Engineer: How does a helical minibinder grip a surface where exposed aromatic rings, which favor burial, lie beside acidic groups that need water or polar partners? That is the problem posed by this SUKH-3 domain-containing protein from Roseimicrobium.

The target sequence: MRQRFSPELAYRLEKSGWFAGRATEEELNRVHFPMHPVGARFLTEFGGLTIGSHLFCNAYYVNESYGHHERLAVLSGLPNLLPVAVIWYWGEGSLWLDAAGHAYLSDDYELAYVGKTVEEALEVLILGKEIPPHYRRWEIPPAEIDGE

The starting binder: SRDEIGFLLYKIARRLVRRKRRHPRLRESARRDAGIFGSLLARFLQDGSEQAVEDMFALLRRLAAEHPDGNEEQAQRDVERVVAAVRAQMRAER

The predicted pose of the binder on its target:
């Protein structure tokens, strides 16, 4: 088992500026909260990229998304859920990882488990693979308009 | 920088899109608008396209004019405040 990404996913990543062995700390160094090692590896590898014209791995968005972490922790009971990207694909949302690398997608309707690895999450988010219907979801109660 | 300009646009776009998306009859239209905004933002971040910025302004103005819940005047003022800030920052960075 030797390819980390499917050929089509690898192509989309490469078109967006990713390459095998990519590592830079610039975006990670701009994160304003204690990131866990899994999220740090994500940002070291993908930081600064806009993947597939809709997944934004930028510290400005990550820091902004962190403002919701306590609400998501209370809602889900999941420890160490931290944001690593935002998405503007078919709606607006954010990508979150726990310390084991399990991946979740959140928007203003729900928090949804999307994969046990970053690779599985990117198959969903970049290639549009279906999230299995039995994967766990948490419904977010209707909220006021975000931030001022 | 492009990242700073993009962030100004991102914040107001997120607010307007999320507000529209909470209304069931507008939900699909709001999701479509989010996709359009994301593509324009990605293009701007990639190559600094001034046309992408102008297209984002037009989208934000439409979203503000369509703002549900009767607050469209405030949304319009907020959008024009952001437009002015973005234009000023682009001038300062030339």
């Amino acid at each position: 088992m030797r390819q980390r990404f499917s050929p089509e996913l690898a192509y989309r990543l490469e078109k967006s500026g990713w390459f095998a062995g990519r590592a830079t700390e610039e975006e990670l160094n701009r994160v304003h909260f204690p990131m866990h090692p899994v999220g740090a590896r994500f940002l070291t590898e993908f930081g600064g990229l806009t993947i597939g014209s809709h997944l934004f791995c930028n510290a400005y968005y990550v820091n902004e998304s962190y403002g919701h972490h306590e609400r998501l922790a209370v809602l889900s009971g999941l420890p160490n859920l931290l944001p690593v990207a935002v998405i503007w694909y078919w709606g607006e949302g954010s990508l979150w990882l726990d310390a084991a690398g399990h991946a979740y997608l959140s928007d203003d309707y729900e928090l949804a488990y999307v994969g046990k690895t970053v690779e599985e999450a990117l198959e969903v988010l970049i290639l549009g693979k279906e999230i299995p219907p039995h994967y766990r979801r948490w419904e977010i109660p209707p909220a006021e308009i975000d931030g001022e | 920088s492009r990242d700073e300009i993009g962030f100004l646009l991102y914040k107001i776009a997120r607010r307007l899109v999320r507000r529209k998306r909470r209304h069931p009859r507008l939900r699909e239209s709001a999701r479509r608008d989010a996709g359009i905004f994301g593509s324009l933002l990605a293009r701007f971040l990639q190559d600094g396209s001034e046309q992408a910025v102008e297209d984002m302004f037009a989208l934000l103005r439409r979203l503000a004019a369509e703002h549900p819940d009767g607050n469209e005047e405030q949304a319009q003022r907020d959008v024009e405040r952001v437009v002015a800030a973005v234009r000023a920052q682009m001038r300062a960075e030339r």

Analyst: Every structure and binding outcome here comes from a prediction model, not from measurement. The binder's first helix runs from target Y60 and Y61, past W88, to the acidic E92 and D108. Its second covers target F56, W88 and W90.

Engineer: Start with binder mutations D3->P, F7->W and R15->K. D3 hydrogen-bonds to target N58, F7 lies against target Y60, Y61 and E64, and R15 grazes target E148.

Analyst: This variant is predicted to bind worse. P3 and W7 form backbone hydrogen bonds with target Y61, but binder R14 loses its salt bridge to target E64. No single cause stands out.

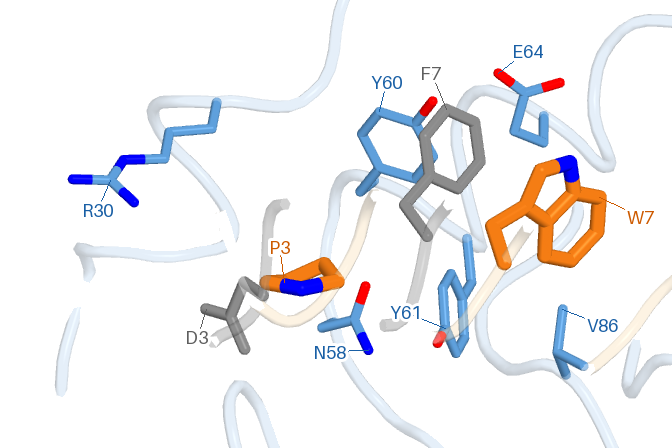
F7->W and D3->P near target N58, Y60, Y61 and E64, with old side chains gray, new ones orange and target residues blue. In every panel, a dashed line is a polar contact in that particular model; the description keeps to bonds found in a majority of the models.

Engineer: What about F7->W with R25->E? F7 has those same neighbors, and R25 has no lasting target contact.

Analyst: Predicted affinity is far lower. W7 keeps the old ring's partners and E25 stays clear. Adding negative charge against an acidic target might hurt, but the contacts don't settle it.

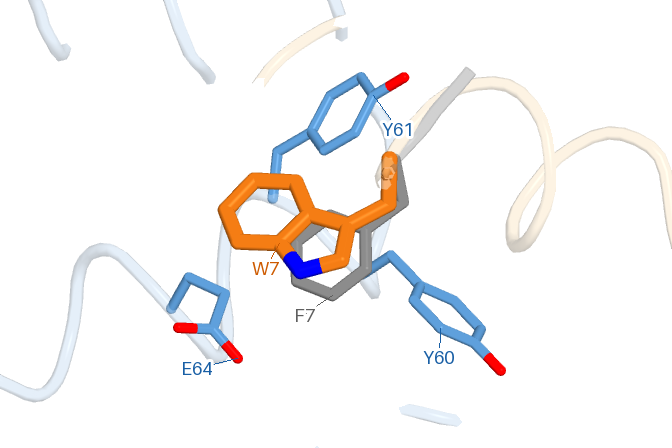
F7->W beside target Y60, Y61 and E64.

Engineer: And D3->P and F7->W with L8->P, where the first-helix leucine makes no steady contact?

Analyst: That is a predicted gain, and all three mutations enter the parent, the best design so far. P3 rests on target N58, Y60 and Y61, while W7 reaches target V86 and hydrogen-bonds to E64. P8 stays off the target. Since the other two mutations previously accompanied a loss, P8 may help by reshaping the helix's start.

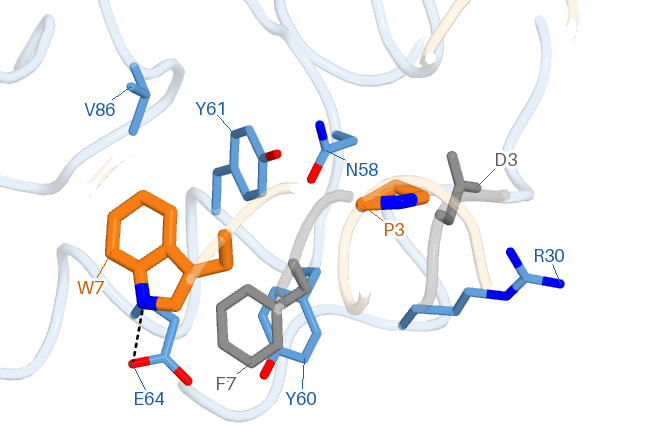
F7->W and D3->P among target N58, Y60, Y61, E64 and V86.

Engineer: R15->K and A85->E, in the first and fourth helices? Neither residue holds the target in this parent.

Analyst: Predicted binding is essentially unchanged, so the parent stays. Both replacements remain out of contact, which probably explains it.

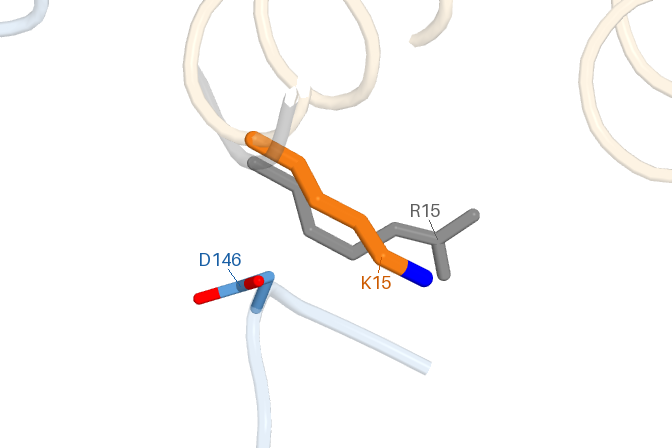
R15->K with target D146.

Engineer: V17->S, G38->Y and S39->H? V17 leans on target W88. In the second helix, G38 skims target S53 and W88, and S39 skims S53.

Analyst: They are predicted to impair binding severely, leaving no reliable placement. Tyrosine may not fit where glycine sat, and serine offers less nonpolar surface than valine.

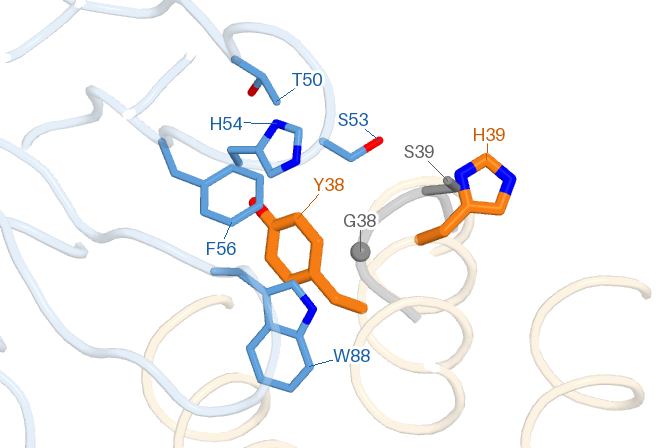
G38->Y and S39->H overlaid on the parent's pose, near target S53, H54, F56 and W88.

Engineer: I12->K and R15->K, both at first-helix positions without stable target contacts?

Analyst: Predicted affinity stays about level, and neither is kept. The lysines find no steady partners and presumably stay solvated.

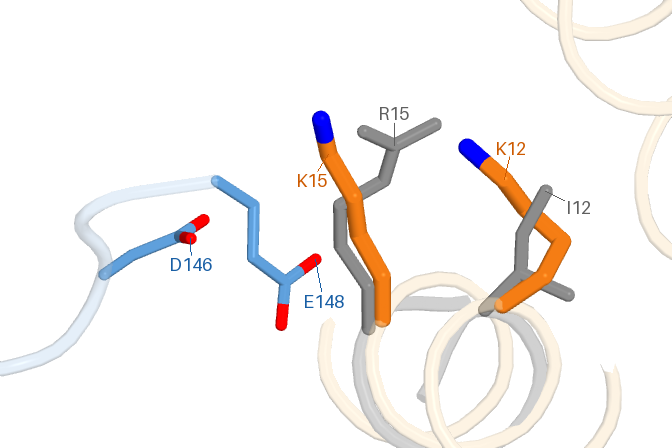
R15->K and I12->K with target D146 and E148.

Engineer: Along the second helix, G38->N, A42->E and L45->S? G38 sits close to the target, A42 touches target S53, and L45 covers target F56.

Analyst: A large predicted loss follows, and the complex becomes uncertain. Polar groups on this close-fitting face may shed water without adequate compensation.

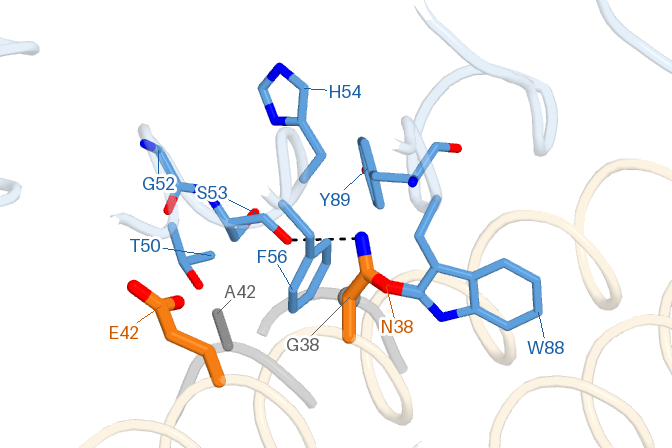
G38->N and A42->E near target S53, H54, F56 and W88.

Engineer: P3->R, G6->F and R21->F? P3 nestles against target Y60 and Y61, G6 brushes Y61, and R21 hydrogen-bonds to the target's W90 backbone.

Analyst: The variant is predicted to bind much worse, with no trustworthy pose. Phenylalanine cannot supply arginine's hydrogen bond, and the other mutations may crowd the tyrosines.

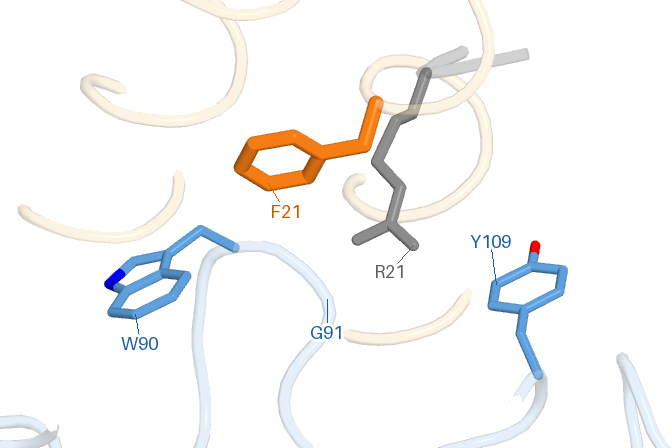
R21->F beside target W90, G91 and Y109.

Engineer: E4->Q, R27->W and F37->Y? These residues lie against target Y60, W90 and W88, respectively.

Analyst: Together they are predicted to weaken binding sharply. Without a dependable structure, I can't identify the cause.

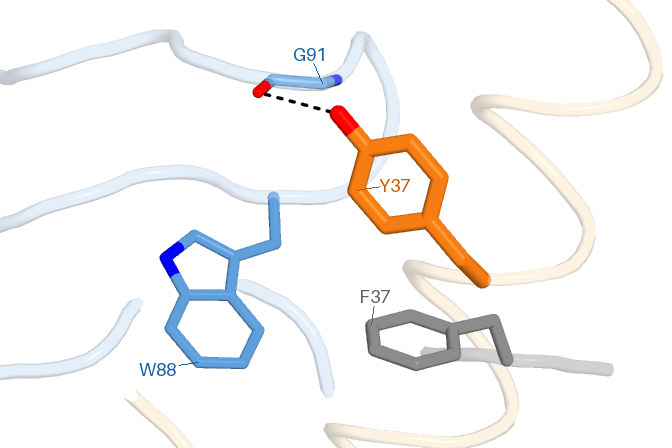
F37->Y beside target W88 and G91.

Engineer: R21->K and L41->M? R21 holds target W90, and L41 sits on target F56.

Analyst: Predicted affinity falls steeply. Yet K21 retains the backbone hydrogen bond and adds a salt bridge to target E92, while M41 still meets F56. Losing arginine's flat face against W90 may matter, but the contacts explain little.

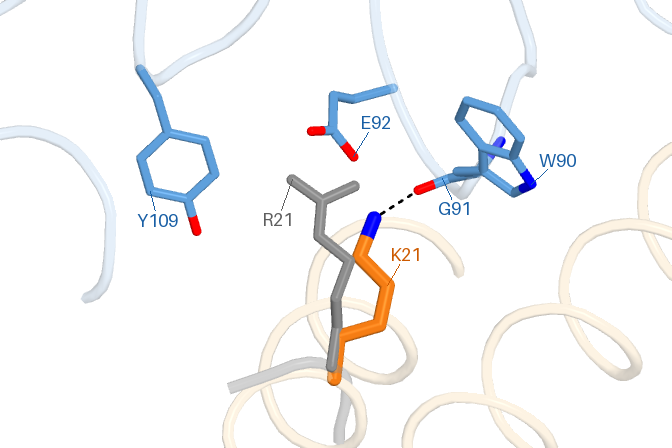
R21->K among target W90, G91, E92 and Y109.

Engineer: V17->Q and G38->Q, at the valine touching target W88 and the glycine skimming it?

Analyst: The pair is predicted to impair binding greatly. Q38 hydrogen-bonds to the target backbone at W88 and Y89, but Q17 hardly reaches W88, and binder P3 and W7 lose hydrogen bonds. Extra bulk may shift the whole binder.

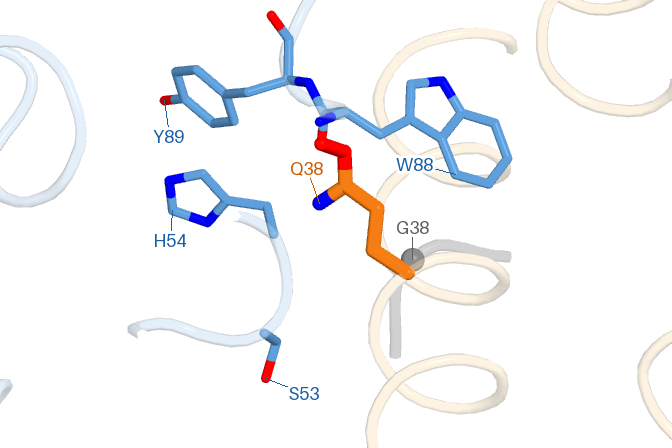
G38->Q near target S53, H54, W88 and Y89.

Engineer: R14->W and R15->K? R14 now touches only target G91, and R15 has no steady partner.

Analyst: These are predicted to strengthen binding, and both carry forward. W14 spreads across target W88, G91, E92 and Y109 and hydrogen-bonds to D108, while K15 touches target E148. Better engagement at position 14 seems the likelier reason, though it isn't isolated.

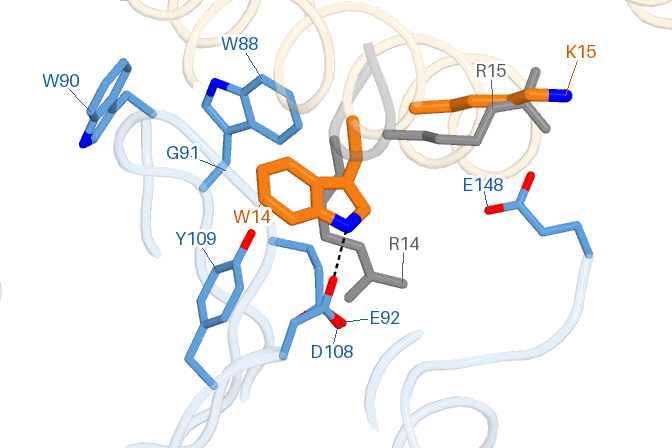
R14->W and R15->K with target W88, E92, D108, Y109 and E148.

Engineer: E4->M, W14->S and A34->M? E4 touches target Y60, W14 spans that patch, and A34 meets target W88 and W90.

Analyst: There is little predicted change, so the parent stands. The methionines preserve their predecessors' contacts. S14 hydrogen-bonds to the target's E92 backbone, and binder K11 gains a salt bridge to E92. Polar contacts can apparently offset the lost ring.

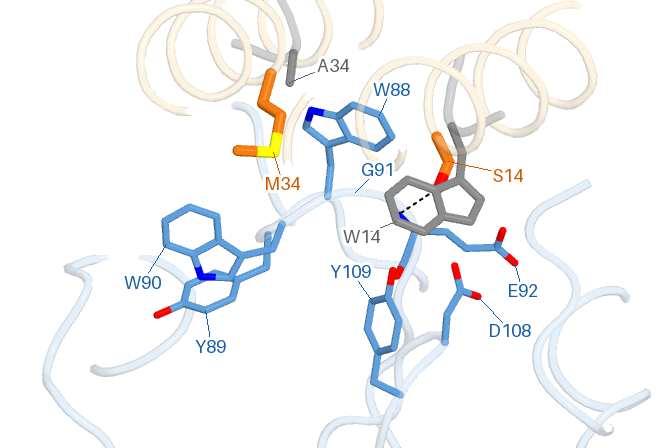
W14->S and A34->M near target W88, W90, E92 and D108.

Engineer: A13->S and R21->D? A13 rests on target W88, and R21 on target W90.

Analyst: Much lower affinity is predicted, with no convincing pose. Aspartate cannot donate that backbone hydrogen bond and may repel nearby acids, while serine puts a hydroxyl against a ring.

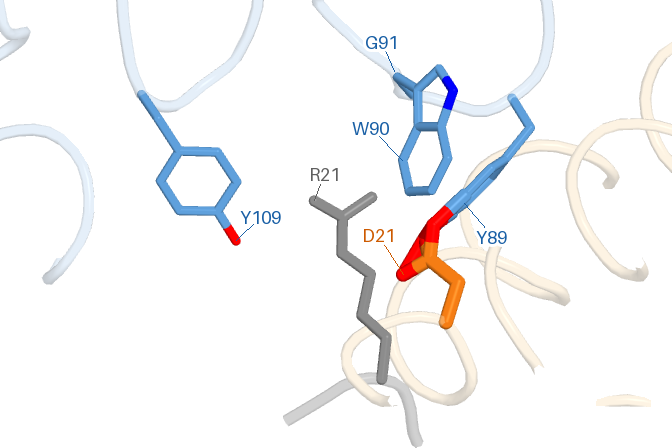
R21->D near target Y89, W90, G91 and Y109.

Engineer: Y10->F and Q46->N? Y10 contacts target F56, V86, W88 and E92 and hydrogen-bonds to the I87 and G93 backbone. Q46 hydrogen-bonds to the target's T50 backbone.

Analyst: The predicted loss is large. F10 keeps the packing without the hydrogen bonds, and N46 scarcely reaches T50. A rigid ring may suit this spot poorly without its anchoring hydroxyl, though the shortened amide could also be responsible.

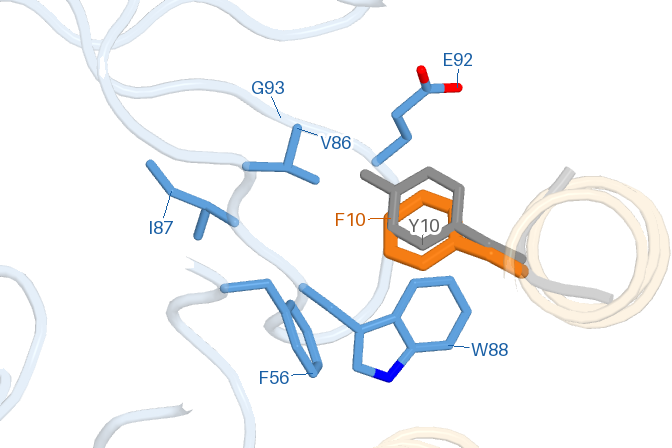
Y10->F among target F56, V86, I87, W88, E92 and G93.

Engineer: Y10->M, W14->N and S39->V? Y10 and W14 both adjoin target W88 and E92, and S39 grazes target S53.

Analyst: This set is predicted to improve binding and becomes the parent. M10 keeps the tyrosine's packing and adds target Y61, perhaps because it can flex. N14 hydrogen-bonds to target D108 and the E92 backbone, and binder K11 pairs with E92. V39 remains peripheral. The credit can't be divided.

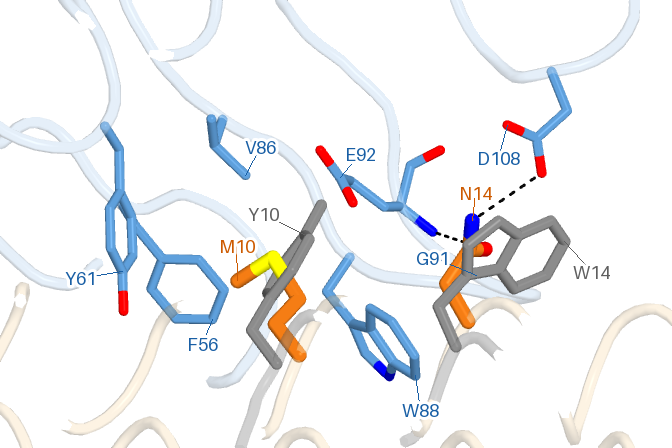
Y10->M and W14->N with target F56, Y61, W88, E92 and D108.

Engineer: M10->F, N14->E and L45->F? M10 and N14 make the contacts just described, and L45 lies on target F56.

Analyst: Binding is predicted to be far weaker. F45 adds target Y61, but F10 loses both Y61 and F56. E14 gives up the hydrogen bonds and brings negative charge near target D108, probably causing repulsion.

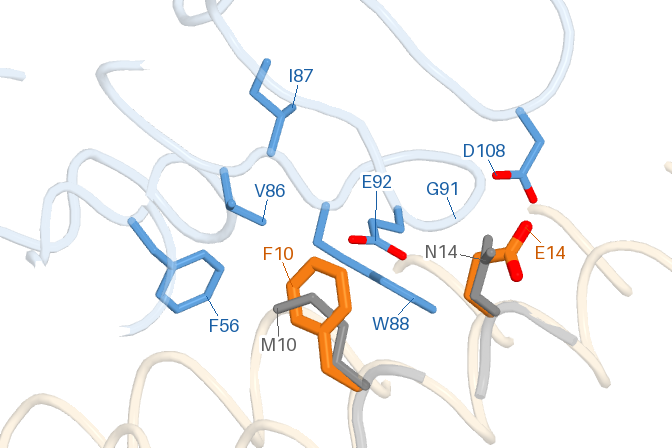
M10->F and N14->E near target F56, V86, W88, E92 and D108.

Engineer: Which design comes out best overall?

Analyst: The one carrying D3->P, F7->W, L8->P, Y10->M, R14->N, R15->K and S39->V. It is predicted to bind far better than the start, with a confidently modelled interface.

Its sequence: SRPEIGWPLMKIANKLVRRKRRHPRLRESARRDAGIFGVLLARFLQDGSEQAVEDMFALLRRLAAEHPDGNEEQAQRDVERVVAAVRAQMRAER

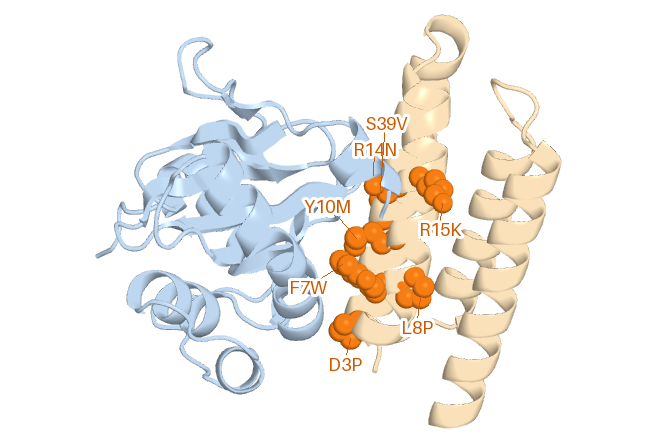
The final complex, with the target pale blue, the binder pale orange and side chains that differ from the start as orange spheres.

Engineer: What does this target want from a binder?

Analyst: The predictions favor nonpolar cover for its rings: binder P3 and W7, alongside P8, at target Y60 and Y61, and flexible M10 between target F56 and W88. Binder A13, V17, A34 and F37 cover target W88 and W90, while L41 and L45 cover F56.

At target E92 and D108, they favor a hydrogen-bond donor at binder position 14, flanked by positive K11 and R18. They also favor keeping binder R21 at target W90, Q46 at target T50, and glycine at binder position 38. They disfavor acids at binder positions 14 and 21, phenylalanine at 10, and polar replacements on the nonpolar face. Because these mutations came in groups, each individual preference remains an inference.